The target is a bacterial helix-turn-helix transcriptional regulator.

Target sequence: MTRKAVNNDLLVQLEEVLNNYFTTETTLNKGLPSVQDIAHKVNLSPSYLSDLLRNTTGQNAQQYIQNHLIERAKELLSTTNLSVSEIAYQLGFEYSQSFSKLFKKNTKQTPLEYRQSFN

Starting binder sequence: SSEAERERRRKEVFLAAIRKRIVRNQRRRAAAPGPSEKEDEDFKENIAKMKAVEAKLERELAAMQ

All structures and outcomes described here are computed, and none comes from a binding measurement.

## Design 1: positions 53 and 57

The binder swaps Val53→Leu + Leu57→Asp are predicted to be severely damaging relative to the starting binder, which is the initial reference. Val53, in the second helix, rests against target Ser85, Glu86 and Tyr89, while Leu57 grazes Glu86. The variant cannot be placed reliably on the target. Leucine may crowd the site, or aspartate may repel Glu86.

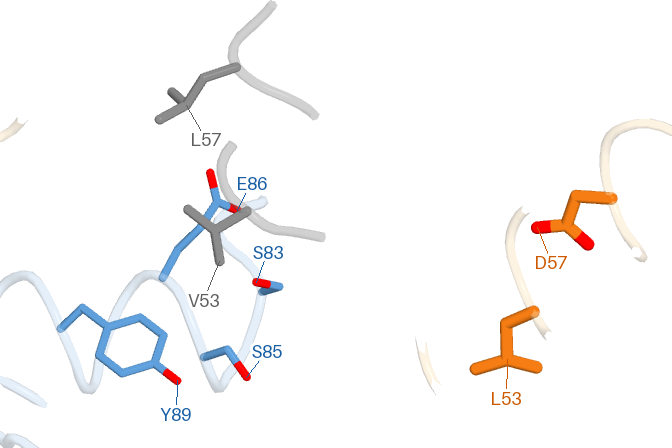
Val53→Leu + Leu57→Asp overlaid on the reference pose near target Ser85, Glu86 and Tyr89, with old side chains gray, new ones orange and target residues blue. Each close-up shows one of several predicted models, with close polar atoms joined by dashes; the text counts only contacts that most of the models share.

## Design 2: positions 49 and 57

Lys49→Arg + Leu57→Phe scores below the reference. Arginine, like lysine, only skims target Ser85, Tyr89, Ser96 and Gln97. Phe57 lies against target Glu86 and binder Arg21 gains contacts with target Tyr89, but binder Asn46 loses its backbone hydrogen bond to that tyrosine and binder Val53 leaves target Ser85. The added bulk may disturb the second helix's fit.

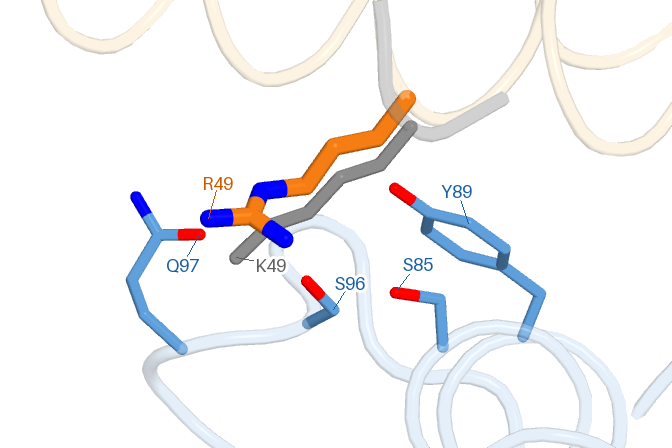
Lys49→Arg beside target Ser85, Tyr89, Ser96 and Gln97.

## Design 3: position 18

With Ile18→Lys, predicted affinity decreases sharply. Ile18, in the first helix, sits against target Tyr89, and the lysine variant yields no dependable pose. A charge is probably costly where a nonpolar side chain covers the aromatic ring.

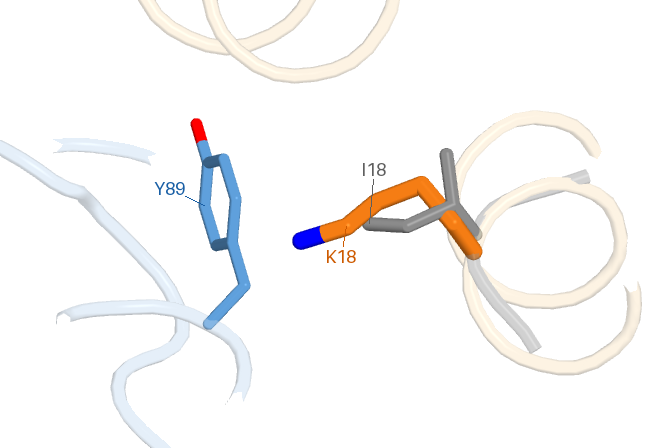
Ile18→Lys overlaid on the reference pose at target Tyr89.

## Design 4: position 17

Ala17→Pro scores far below the reference. Proline makes fuller contact with target Leu28 than alanine does, so this contact does not explain the loss. Proline lacks a backbone amide hydrogen and likely distorts the first helix.

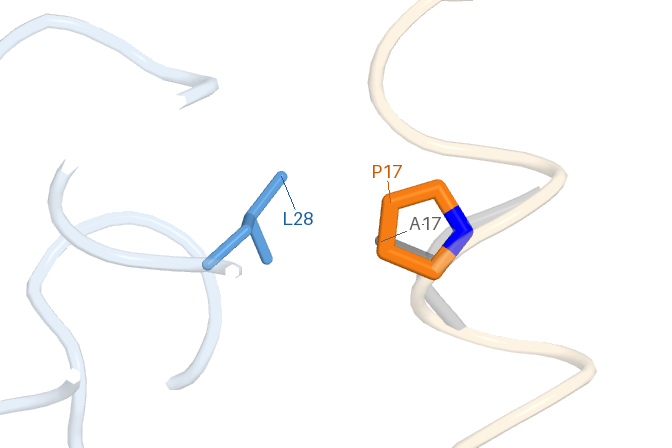
Ala17→Pro next to target Leu28.

## Design 5: positions 24 and 53

Arg24→Met + Val53→Ile is predicted to be tolerated, with no clear gain, and is not kept. Met24 gives up the salt bridge to target Glu94, whereas Ile53 retains valine's contacts with target Ser85, Glu86 and Tyr89. The salt bridge appears dispensable, and position 53 seems to accept another β-branched residue, although opposing effects could cancel.

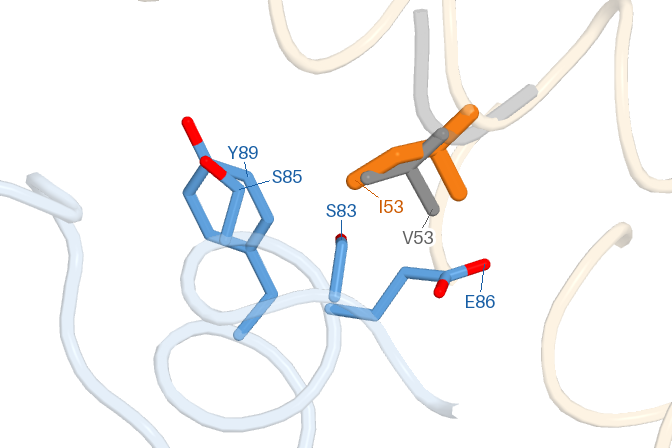
Val53→Ile among target Ser85, Glu86 and Tyr89.

## Design 6: positions 21 and 43

Predicted affinity is much lower for Arg21→Glu + Phe43→Gly. In the reference, Arg21 hydrogen-bonds to the backbone of target Phe93, and Phe43 brushes target Tyr95. No trustworthy pose emerges for the variant. Glutamate cannot donate that bond and brings negative charge near target Glu94, while glycine may weaken the second helix.

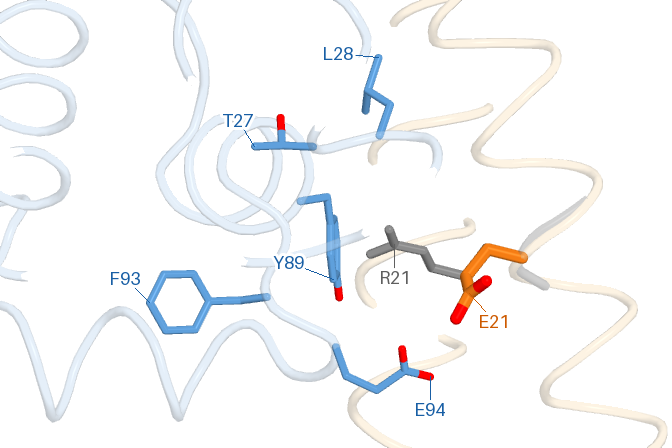
Arg21→Glu overlaid on the reference pose near target Tyr89, Phe93 and Glu94.

## Design 7: position 18

Ile18→Met is predicted to be advantageous, and this design becomes the reference. Methionine keeps the contact with target Tyr89, and binder Lys49 now also settles against that residue. Unlike lysine at position 18, methionine is uncharged, and its flexible side chain may fit the ring better than branched isoleucine.

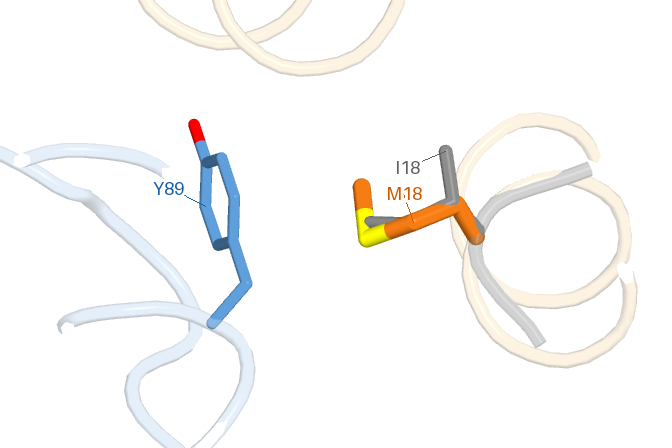
Ile18→Met at target Tyr89.

## Design 8: position 46

Predicted affinity falls steeply with Asn46→Gln. Asn46, in the second helix, hydrogen-bonds to target Tyr89 and to the backbone of target Glu94 and Ser96. Glutamine loses all these bonds and retains only the contact with target Tyr95. Its extra methylene probably misplaces the amide, and new contacts from binder Arg21 and Asn25 do not compensate.

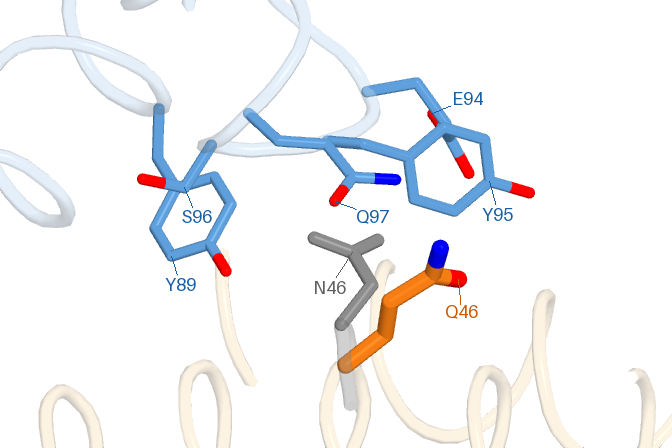
Asn46→Gln beside target Tyr89, Glu94, Tyr95 and Ser96.

## Design 9: positions 10 and 21

Arg10→Ile + Arg21→Asn scores well below the reference. Ile10 adds only a glancing contact with target Glu25. Arg21 reaches the backbone of target Tyr89 and Phe93, but the shorter asparagine finds no lasting partner here, and binder Asn25 loses its bond to target Glu94. These losses may contribute, though neither swap is tested alone.

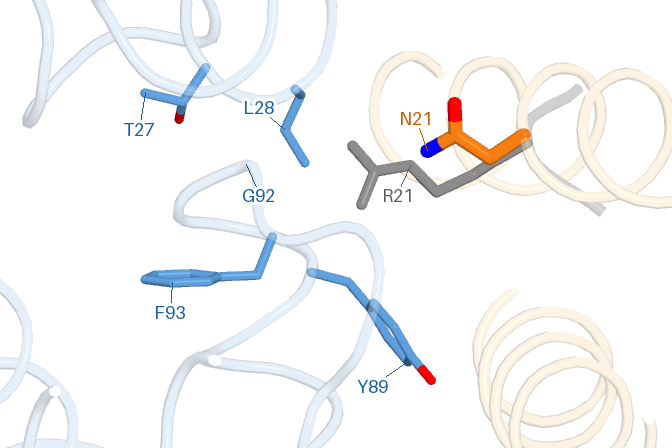
Arg21→Asn near target Tyr89, Gly92 and Phe93.

## Design 10: position 43

Phe43→Arg leaves predicted affinity essentially unchanged, so the reference stays. Both side chains make only marginal contact with target Tyr95, suggesting that this peripheral position does not need an aromatic ring.

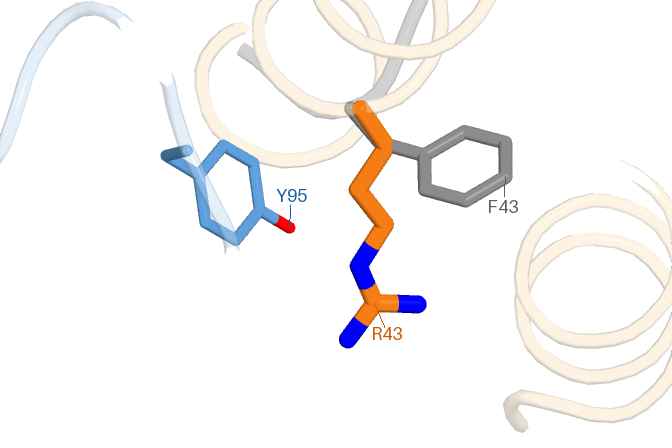
Phe43→Arg near target Tyr95.

## Design 11: positions 21 and 49

With Arg21→Asn + Lys49→Asp, predicted affinity increases, and both swaps join Met18 in the new reference. Asp49 keeps lysine's contact with target Tyr89 and adds hydrogen bonds to target Ser85, Tyr89 and Ser96, whose hydroxyl groups are natural partners for a carboxylate. Asn21 bonds to the backbone of target Glu94, in place of arginine's bonds to Tyr89 and Phe93.

Binder Asn25 also engages target Tyr95, while binder Asn46 gives up its bonds to target Tyr89 and Glu94. The polar anchor thus seems to move from position 46 to 49, but the gain belongs to the pair of swaps.

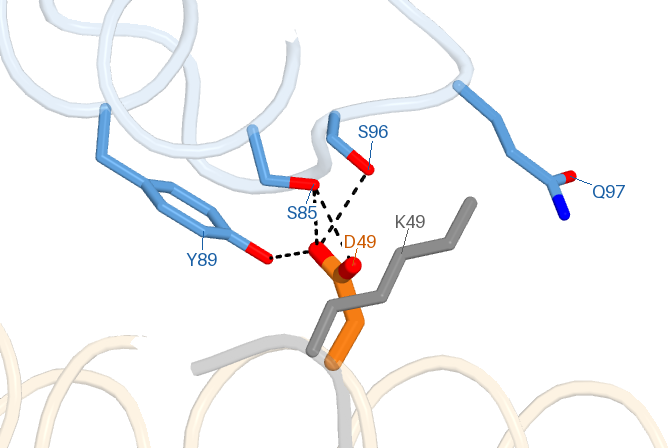
Lys49→Asp among target Ser85, Tyr89, Ser96 and Gln97.

## Design 12: positions 14 and 25

Phe14→Tyr + Asn25→Ala is predicted to be highly damaging. Phe14 nestles among target Leu28, Glu86, Tyr89 and Gln90; tyrosine adds a bond to the Glu86 backbone but loses Tyr89. Alanine cannot form Asn25's hydrogen bonds to target Glu94 and Tyr95, and binder Arg24 and Arg28 also lose links to this loop. Either swap could be responsible.

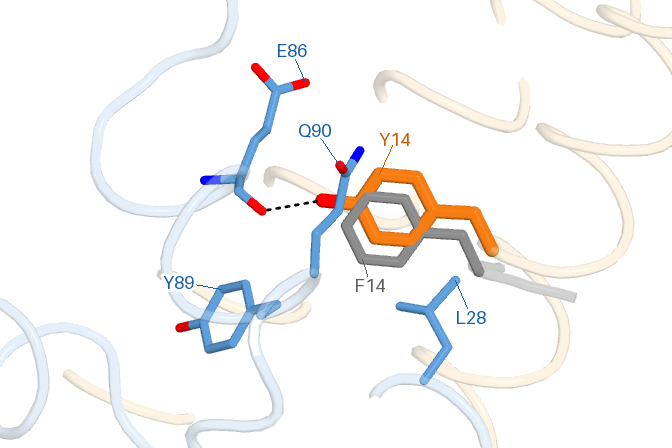
Phe14→Tyr among target Leu28, Glu86, Tyr89 and Gln90.

## Design 13: position 46

Asn46→Gln, now made alongside Asn21 and Asp49, scores about level with the reference and is not adopted. Both residues simply lean on target Tyr95. The contrast with design 8 suggests that side-chain length matters less once Asn46 no longer holds a hydrogen-bond network.

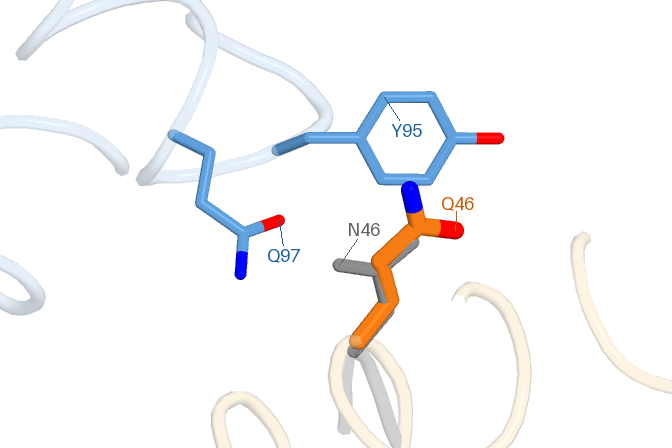
Asn46→Gln near target Tyr95 and Gln97.

## Design 14: position 49

For Asp49→Glu, predicted affinity is far lower. Glutamate still hydrogen-bonds to target Ser85, Tyr89 and Ser96, but lies against Ser85 instead of Tyr89. Across the binder, Asn21 and Asn25 lose their bonds to target Glu94, and Val13 parts from target Leu28. The longer side chain may keep its partners only by displacing the first helix.

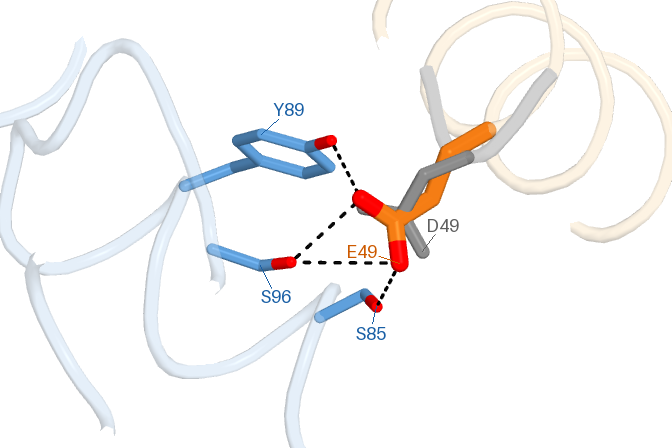
Asp49→Glu with target Ser85, Tyr89 and Ser96.

## Design 15: position 13

Val13→Leu is predicted to be tolerated but offers no advantage, and valine stays. Leucine maintains the contact with target Glu25 and drops the one with target Leu28, which therefore seems nonessential.

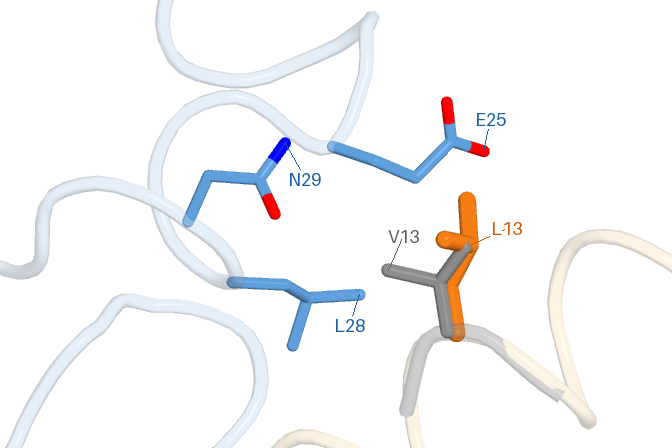
Val13→Leu beside target Glu25, Leu28 and Asn29.

## Design 16: positions 13 and 49

A large decrease in predicted affinity follows Val13→Phe + Asp49→Gly. The variant's placement is too uncertain to assign contacts. Glycine removes the carboxylate that bonds to target Ser85, Tyr89 and Ser96, and phenylalanine may be too bulky for valine's site by target Glu25 and Leu28.

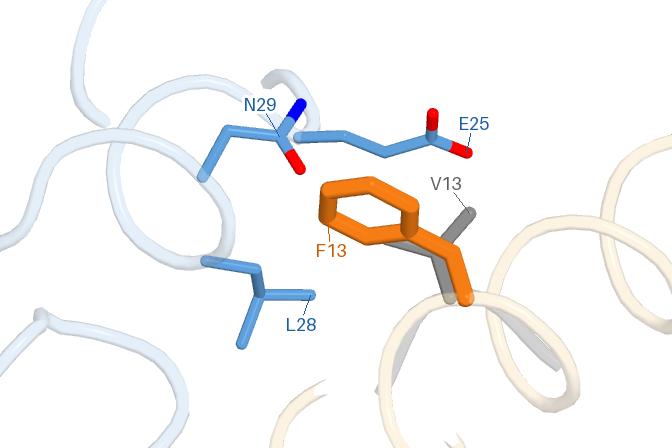
Val13→Phe overlaid on the reference pose near target Glu25, Leu28 and Asn29.

## Design 17: position 24

Arg24→Glu has little effect on predicted affinity and is not carried forward. The salt bridge to target Glu94 disappears, as do the bonds to that residue from binder Asn21 and Asn25. Binder Asn46 regains bonds to target Tyr89 and Glu94, which may offset the loss. As in design 5, Arg24 appears replaceable.

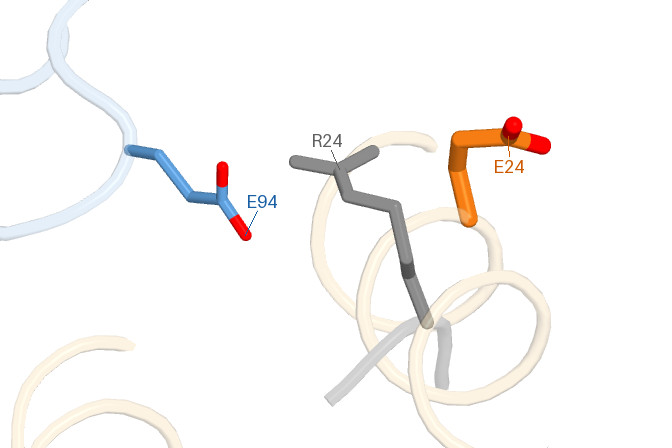
Arg24→Glu near target Glu94.

## Design 18: position 2

Ser2→Thr scores on a par with the reference, which is retained. Neither residue makes lasting contact with the target from the start of the first helix, consistent with a neutral swap.

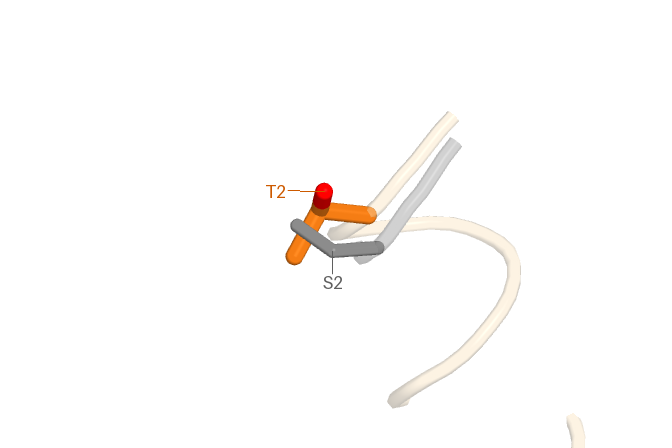
Ser2→Thr, with no target residue close enough to be drawn.

## Design 19: position 46

Asn46→Phe is predicted to be very damaging. The contact with target Tyr95 vanishes, phenylalanine finds no stable partner, and the binder shifts on the target. A position that accepts glutamine in this background apparently cannot accommodate a large, rigid ring.

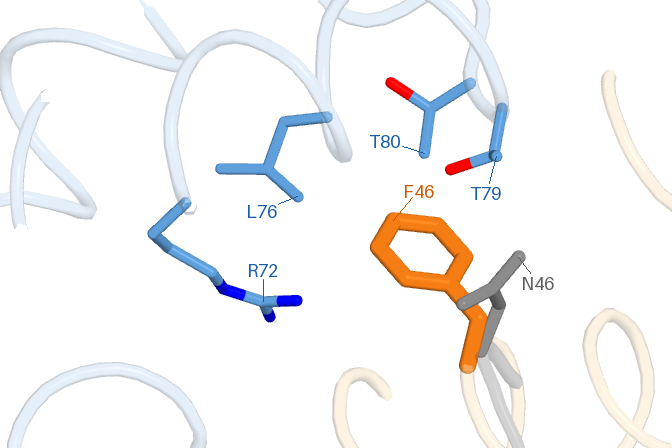
Asn46→Phe with the reference binder overlaid on the new pose, near target Arg72, Leu76, Thr79 and Thr80.

## Final design and target preferences

The best overall is design 11, which differs from the start by Ile18→Met + Arg21→Asn + Lys49→Asp. It scores above the starting binder, and its interface is predicted with confidence.

Final binder sequence: SSEAERERRRKEVFLAAMRKNIVRNQRRRAAAPGPSEKEDEDFKENIADMKAVEAKLERELAAMQ

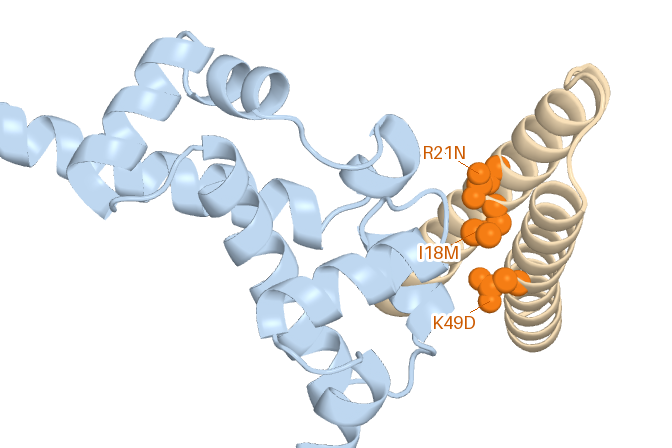
The final complex, with the target pale blue, the binder pale orange and side chains that differ from the start as orange spheres.

The predictions favor a binder that surrounds target Tyr89 with nonpolar side chains from both helices, here Phe14, Met18, Met50 and Val53. Methionine is the best residue tried at position 18, and valine or isoleucine appears to suit position 53. Binder Val13 and Ala17 extend this surface to target Leu28.

Beside it, the predictions favor short polar side chains. Binder Asp49 bonds to target Ser85, Tyr89 and Ser96, while binder Asn21 and Asn25 hold the target's Glu94–Tyr95 loop. Asn21 is supported only in combination with Asp49, and without that pair the interface appears to depend on Asn46. Binder positions 2, 24 and 43 accept the swaps tried, including loss of the Arg24 salt bridge.

The predictions argue against proline at binder position 17, lysine at 18, phenylalanine at 46 and glutamate at 49. Acidic residues at 21 or 57, glycine at 43 or 49, and Tyr14 with Ala25 are also suspect, though they are tested only in paired swaps. Where a short side chain anchors several hydrogen bonds, even one added methylene is predicted to be costly.